Designing a minibinder for an acyl carrier protein

The surface this binder covers is mostly helical, with a few exposed leucines and a phenylalanine set among many acidic side chains. It belongs to the acyl carrier protein of Stutzerimonas nitrititolerans.

The target sequence: MLNEQQIRDIIAGVNTNLDWATQDKNVTFAELGLDSLDRFDVLLGIQEATGVEVPDDDVESLSSIAAIEAYFADK

The starting minibinder, 86 residues long: NEEEEEEGGEGRRERERERREYRRRLIIRLIIEVLEESGEDVEGLKREIERGEIRSIEELVELYKRFKARHPERARRLEELIERIL

Predicted structure:
């Protein structure tokens, strides 16, 4: 199970543009100003930390901290 | 976890093909998204990705060359991400 704090810590390890402890978990990465390169850094960081390869069809749905939390709630 | 040796090489080679194909599709998605953000017309390529079919890597390469000439720093970051996926 991957909780919100773990997700914030993982993202902070791959992106230093924002203070991830203080971002609203429901705001999308795009709304926070992350471009595609930033968002793929996040994706790869999550995959590396969890050992889970996210199917290509699901990549777009990992759009926020909350979305990642929900995605891994069933894992 | 270390990959276990079991059914001999055929099962290992199939899993290796599946992982290579996954990485290829992920890399293509990344490139297309970056090209789209740079203003390139990628609608046809996006439809191929949505259908799970990528048939023309040469078109992607040509668009990428143009992107790299115009945005060398973003291209460098993109190439670093590709190396992490590979």
């Amino acid at each position: 199970m991957l909780n919100e704090q773990q997700i914030r810590d993982i993202i902070a390890g791959v992106n230093t543009n924002l203070d991830w402890a203080t971002q609203d978990k429901n705001v999308t990465f795009a709304e926070l100003g992350l471009d595609s390169l930033d968002r793929f850094d996040v994706l790869l960081g999550i995959q590396e930390a969890t050992g889970v390869e996210v199917p290509d069809d699901d990549v777009e749905s990992l759009s926020s901290i909350a979305a990642i939390e929900a995605y891994f709630a069933d894992k | 976890n270390e990959e276990e040796e079991e059914e001999g090489g055929e099962g290992r080679r199939e899993r290796e093909r599946e992982r290579r194909e996954y990485r290829r599709r992920l890399i293509i998605r990344l490139i297309i998204e970056v090209l789209e953000e740079s203003g390139e017309d990628v609608e046809g390529l996006k439809r191929e990705i949505e259908r799970g079919e990528i048939r023309s890597i040469e078109e992607l390469v040509e668009l990428y060359k143009r992107f790299k000439a115009r945005h060398p720093e973003r291209a460098r970051r993109l190439e670093e991400l590709i190396e992490r996926i590979l």

The binder meets the target with its first and fourth helices. Each step changes the parent sequence, meaning the best design so far, and is compared with it. All structures and binding outcomes here are computational predictions, and none has been measured.

Is Tyr22His with Leu26Phe and Glu33Lys an upgrade over the starting design? No, it is a predicted downgrade. In the parent, Tyr22 hydrogen-bonds to the target's Gln47 and Val54 backbone, Leu26 rests on its Phe40, and Glu33 only grazes it. The variant has no reliable modelled pose, so the three changes cannot be told apart.

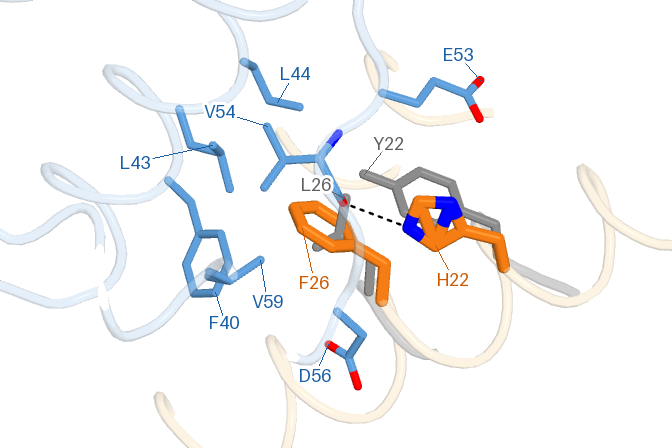
Tyr22His and Leu26Phe near the target's Phe40, Glu53 and Val54, with old side chains gray, new ones orange and target residues blue. These views use one predicted model apiece and draw its polar contacts as dashes; the text goes by what most predictions agree on, which may be fewer bonds.

Is Tyr22Met alone harmful or helpful to the complex? Helpful, by prediction. Methionine gives up both hydrogen bonds and lies against the target's Glu53 and Pro55. Nearby, the binder's Arg23 gains a salt bridge to Glu53, Arg25 meets Asp56, and Arg29 pairs with Glu60. A slimmer, flexible side chain may let helix 1 settle closer to these acids. Met22 is carried forward.

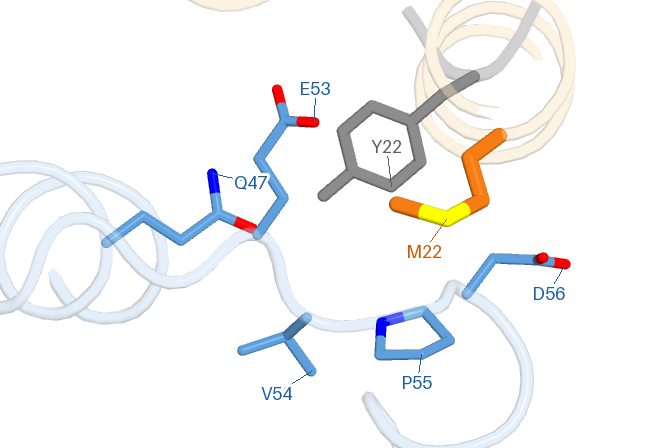
Tyr22Met beside the target's Gln47, Glu53 and Pro55.

Would I regret ordering Leu26Tyr with Arg29Ser and Arg74Ser? Probably, since predicted binding gets far worse. The changes replace a leucine touching the target's Phe40 and Leu43, and remove arginines paired with its Asp56, Glu60 and Asp35. No dependable pose emerges, though losing two positive charges against an acidic surface is a plausible cause.

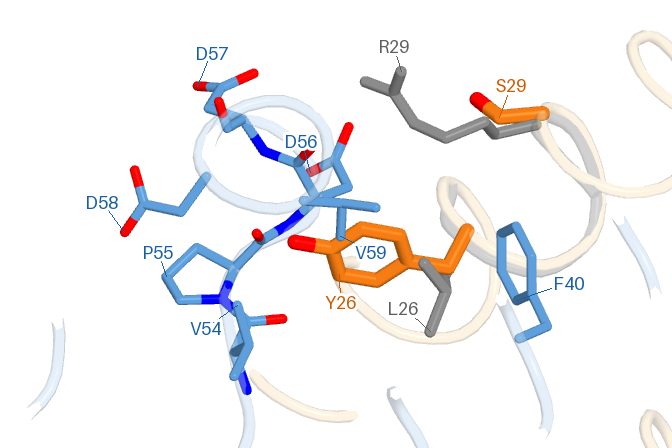
Leu26Tyr and Arg29Ser laid onto the parent's pose, near the target's Phe40 and Asp56.

Does Arg74Trp retain, exceed or fall short of the parent's binding? It falls far short in the prediction. On helix 4, Arg74 forms a salt bridge with the target's Asp35 and leans on Leu37. Tryptophan has no charge and hardly reaches that leucine. The binder's Arg77 picks up Asp35 but lets go of Asp41, so the neighbouring charge pairs seem to suffer too.

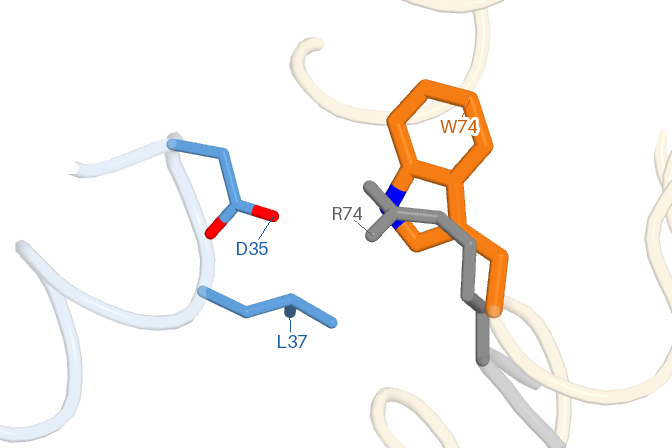
Arg74Trp beside the target's Asp35 and Leu37.

Is Glu37Asp likely to make the binder stickier? Yes, it is predicted to be stickier. The shorter acid on helix 1 keeps its hydrogen bonds to the side chain and backbone of the target's Ser36, although it loses a salt bridge to Arg39 and stays near the like-charged Asp35. The binder's Glu33 now bonds to Ser36 through the backbone, suggesting a better fit around that serine. Asp37 joins the parent sequence.

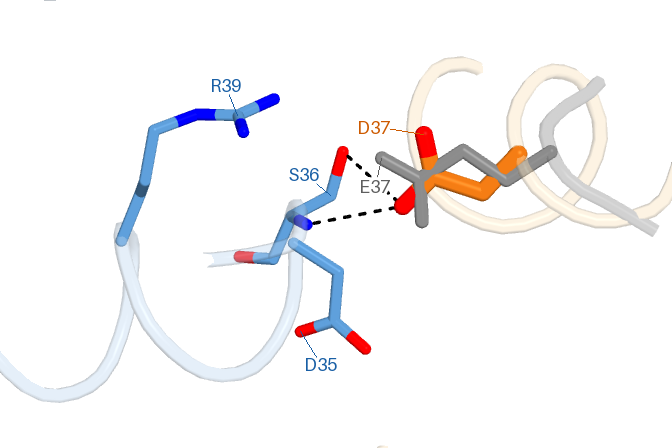
Glu37Asp with the target's Asp35, Ser36 and Arg39.

Is Met22Lys with Arg25Tyr and Leu30Gln an upgrade? No, it is a large predicted downgrade. Lys22 loses methionine's hold on the target's Glu53 and Pro55, and Tyr25 only brushes Asp56, where arginine made a salt bridge. Gln30 still touches the target's Phe40, but puts a polar amide against the ring. Any of these could contribute.

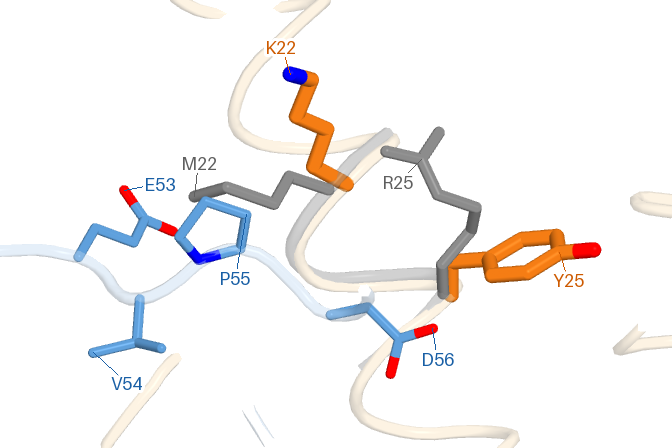
Met22Lys and Arg25Tyr near the target's Glu53, Pro55 and Asp56.

Is Lys65Met harmful or helpful? Neither, as the prediction is roughly neutral. This position lies on helix 3, and neither side chain makes steady contact with the target, which probably explains the indifference. The parent keeps its lysine.

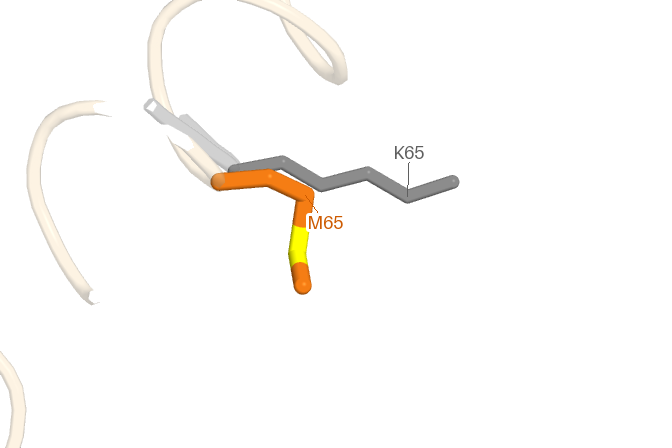
Lys65Met, with no target residue close enough to draw.

Is Arg25His something I'd regret ordering? Probably, because predicted binding gets worse. Arginine lies against the target's Asp56 and forms a salt bridge with it, while the shorter, mostly neutral histidine scarcely reaches. The binder's Arg29 also loses its hydrogen bond to the Asp56 backbone, so this part of helix 1 appears to loosen.

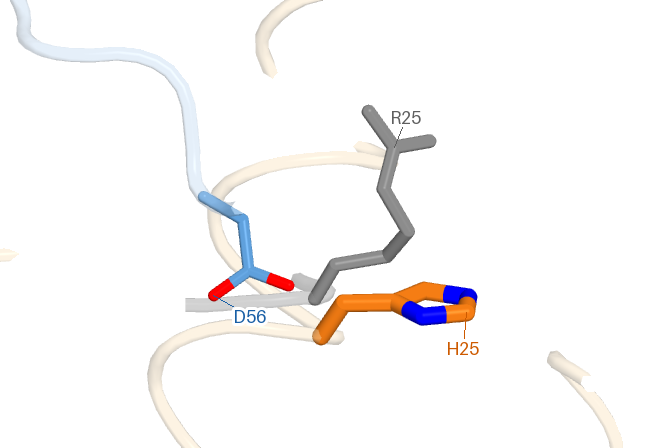
Arg25His beside the target's Asp56.

How does Leu81Val compare with the parent? Its predicted binding falls short. From helix 4, leucine spans the target's Leu37, Phe40 and Asp41, whereas valine reaches only Leu37. Both are hydrophobic, so the likely problem is that valine is one carbon too short to cover the patch.

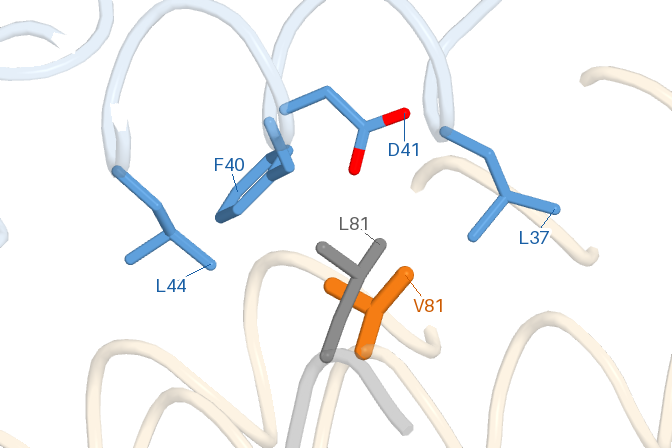
Leu81Val facing the target's Leu37, Phe40 and Asp41.

Are Arg23Tyr, Arg25Tyr and Arg29Glu together likely to make the binder stickier? No, it is expected to be far less sticky. These three arginines supply helix 1's salt bridges to the target's Glu53 and Asp56. The variant cannot be placed with confidence, but removing them and adding an acid would plausibly turn attraction into repulsion.

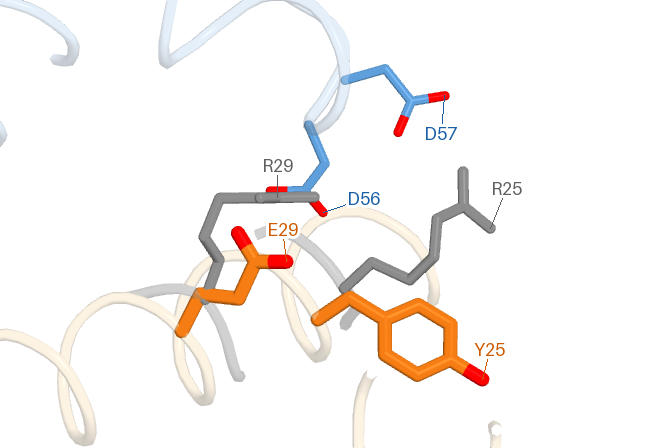
Arg29Glu and Arg25Tyr near the target's Asp56 and Asp57.

Does Arg19Pro with Asp37Gln and Leu81Ile upgrade the parent? No, the prediction is a large downgrade. Gln37 keeps the hydrogen bond to the backbone of the target's Ser36 but loses the one to its side chain. Ile81, like valine, reaches only the target's Leu37. Position 19 hardly meets the target either way, though proline could disturb helix 1. The blame cannot be divided.

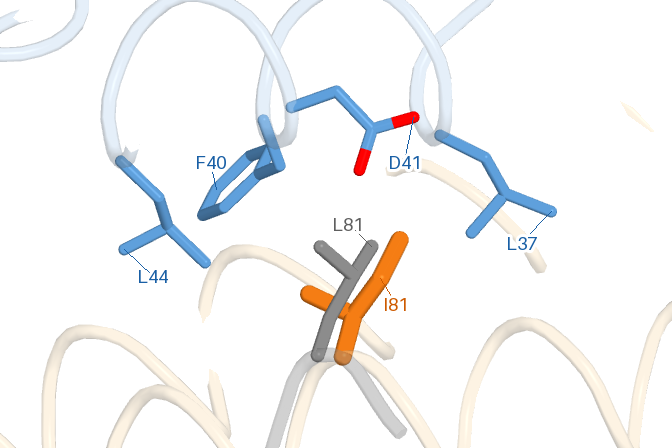
Leu81Ile facing the target's Leu37, Phe40 and Asp41.

Is the combination of Arg74Tyr, Arg77Asn and Arg84Gly harmful or helpful? Very harmful, by prediction. In the parent, these helix 4 arginines pair with the target's Asp35, Asp38, Asp41 and Glu48, and also lie against its Leu37 and Leu44. None of the replacements is charged, and glycine tends to weaken helices. With no trustworthy pose, both explanations remain inferences.

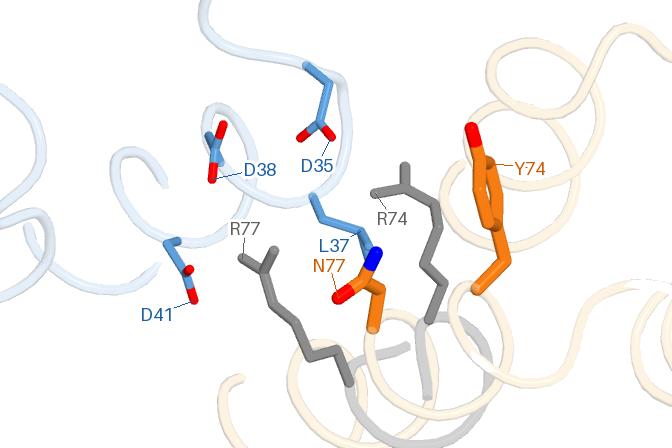
Arg77Asn and Arg74Tyr laid onto the parent's pose, near the target's Asp35, Asp38 and Asp41.

Would I regret ordering Ser38Ala with Glu40Val and Ile82Val? No, predicted binding improves. None of these binder positions touches the target steadily, before or after. The binder's Arg29 regains contact with the target's Phe40, while Arg25 loses its salt bridge to Asp56. Alanine's liking for helices or the removal of a negative charge might help, but the contacts do not explain the gain. All three changes are carried forward.

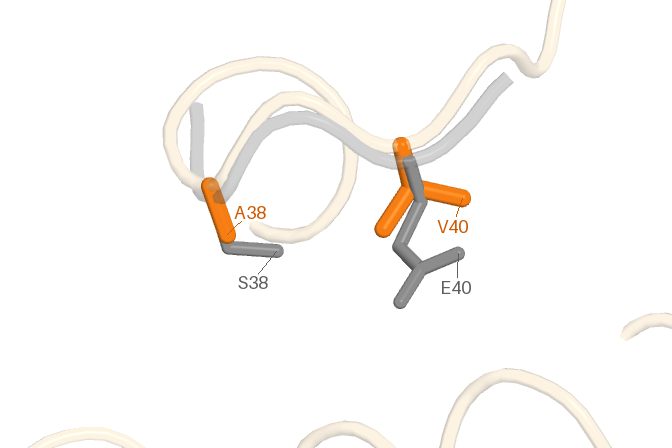
Ser38Ala and Glu40Val, with no target residue close enough to draw.

Does Leu30Ser retain, exceed or fall short of its parent's binding? It is predicted to fall short. Serine still touches the target's Phe40, but a small hydroxyl side chain is probably a poor substitute for leucine against an aromatic ring. Over on helix 4, Leu81 also loses the target's Leu37 and Asp41.

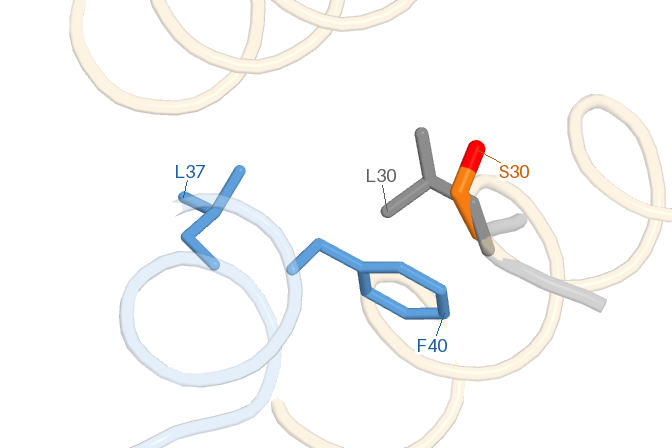
Leu30Ser near the target's Leu37 and Phe40.

Is Met22Tyr with Arg66Asn and Arg77Lys likely to be stickier? No, it is predicted to be far less sticky. Tyr22 recovers its hydrogen bonds to the target's Gln47 and Val54, but the binder's Arg25 slips off Asp56. Lys77 still touches the target's Leu37 yet, despite its charge, loses arginine's salt bridges to Asp38 and Asp41. Position 66 makes no steady contact. Tyrosine fared worse than methionine earlier, so Lys77 need not account for the whole drop.

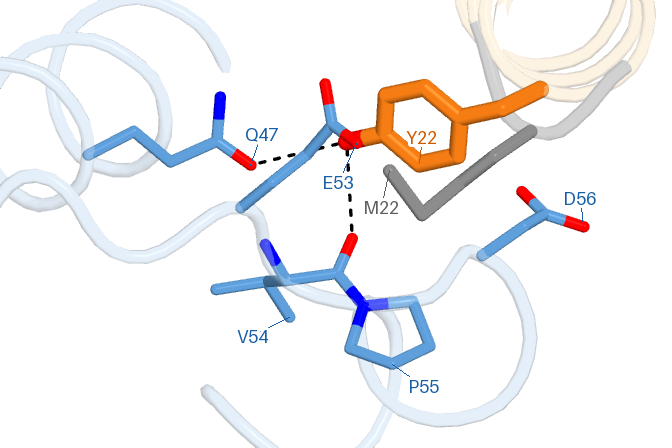
Met22Tyr beside the target's Gln47, Glu53, Val54 and Pro55.

Is Leu30Gln on its own an upgrade? No, it is a large predicted downgrade. Glutamine stays against the target's Phe40, where its amide is probably partly buried without a good hydrogen-bond partner. The binder's Arg29 loses Phe40, Glu33 loses its backbone bond to Ser36, and Leu81 loses the target's Leu37, so the disturbance reaches both helices.

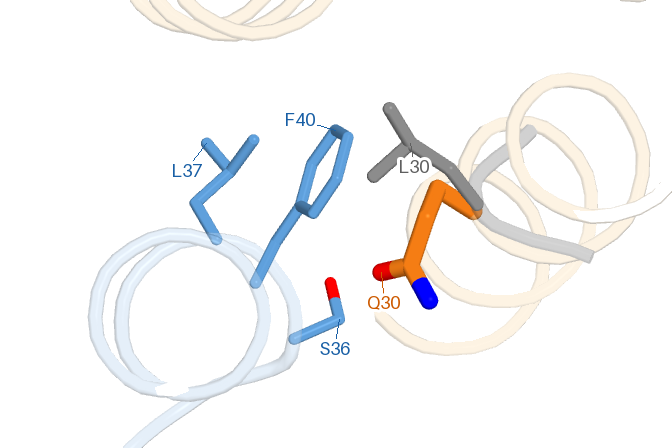
Leu30Gln near the target's Ser36, Leu37 and Phe40.

Do Arg29Tyr, Leu81Phe and Arg84Leu harm or help the complex? They are predicted to harm it greatly. They remove salt bridges to the target's Asp56, Asp41 and Glu48, and put a bulky ring in place of a leucine that now touches its Leu37, Phe40, Asp41 and Leu44. The modelled pose is too uncertain to show whether lost charge or crowding matters more.

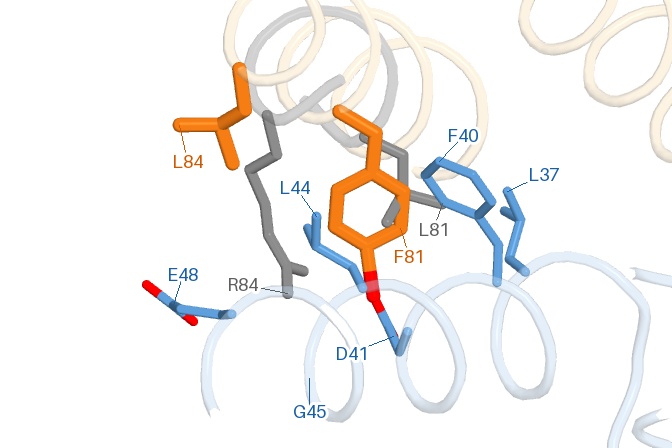
Leu81Phe and Arg84Leu near the target's Phe40, Asp41, Leu44 and Glu48.

Is Ile85Leu something I'd regret ordering? Probably, as predicted binding gets far worse. Both isomers sit against the target's Leu44 from the end of helix 4, and no other contact changes. Side-chain shape may matter here, but the contacts leave so large a drop unexplained.

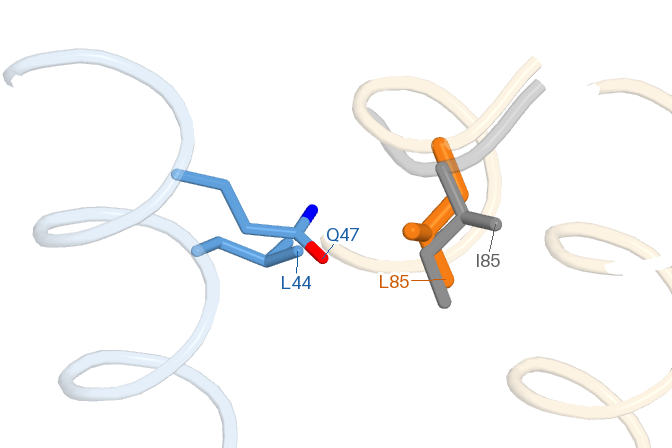
Ile85Leu beside the target's Leu44 and Gln47.

Does Leu30Tyr retain, exceed or fall short of the parent's binding? It falls short in the prediction. Tyrosine touches the target's Phe40 and also reaches Leu43, but the binder's Leu26 and Arg29 lose Phe40 while Leu78 and Ile85 move onto it. The larger ring seems to rearrange the packing without improving it.

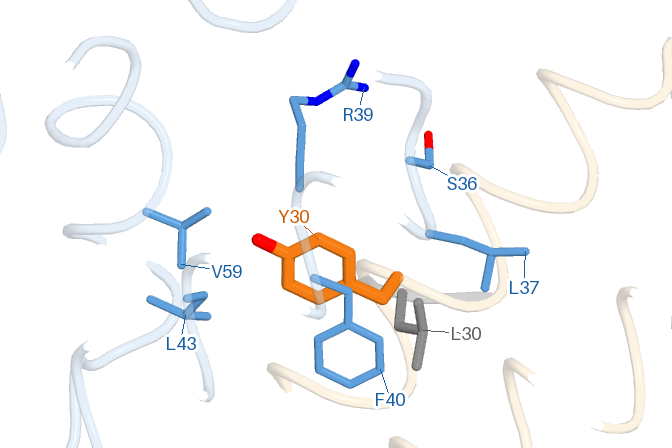
Leu30Tyr near the target's Leu37, Phe40 and Leu43.

The best design carries Tyr22Met, Glu37Asp, Ser38Ala, Glu40Val and Ile82Val. Its modelled interface is confident, and its predicted binding is far better than that of the starting design.

The final sequence: NEEEEEEGGEGRRERERERREMRRRLIIRLIIEVLEDAGVDVEGLKREIERGEIRSIEELVELYKRFKARHPERARRLEELVERIL

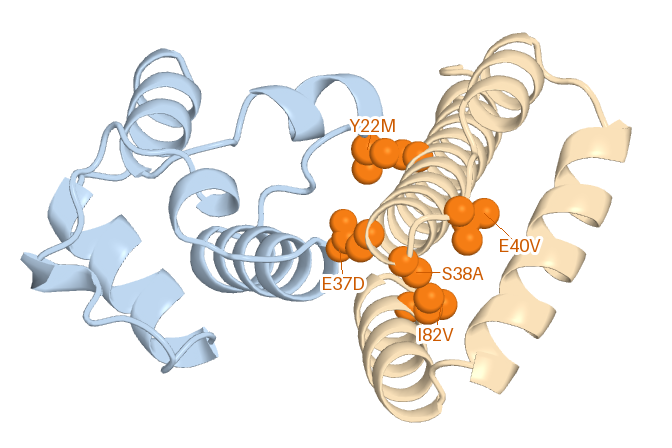
The final complex, with the target pale blue, the binder pale orange and side chains that differ from the start as orange spheres.

The predictions favor covering the target's Leu37, Phe40, Leu43 and Leu44 with well-fitted aliphatic side chains: the binder's Leu26, Leu30, Val34, Leu81 and Ile85. Shape counts as well as hydrophobicity, since polar or aromatic residues at 30, valine at 81 and even leucine at 85 all fare worse.

Around that patch, they favor arginines facing the target's acids: binder positions 23, 25 and 29 toward Glu53 and Asp56, and 77 and 84 toward Asp38, Asp41 and Glu48. Arg74, beside the target's Leu37, is also worth keeping. Of these, only 25 and 74 are tested singly. At the edges, the predictions prefer methionine at 22 against the target's Pro55, and a short aspartate at 37 hydrogen-bonded to its Ser36. They argue against stripping positive charge from the interface, burying polar groups against the target's Phe40, and assuming that a bigger ring makes a better contact.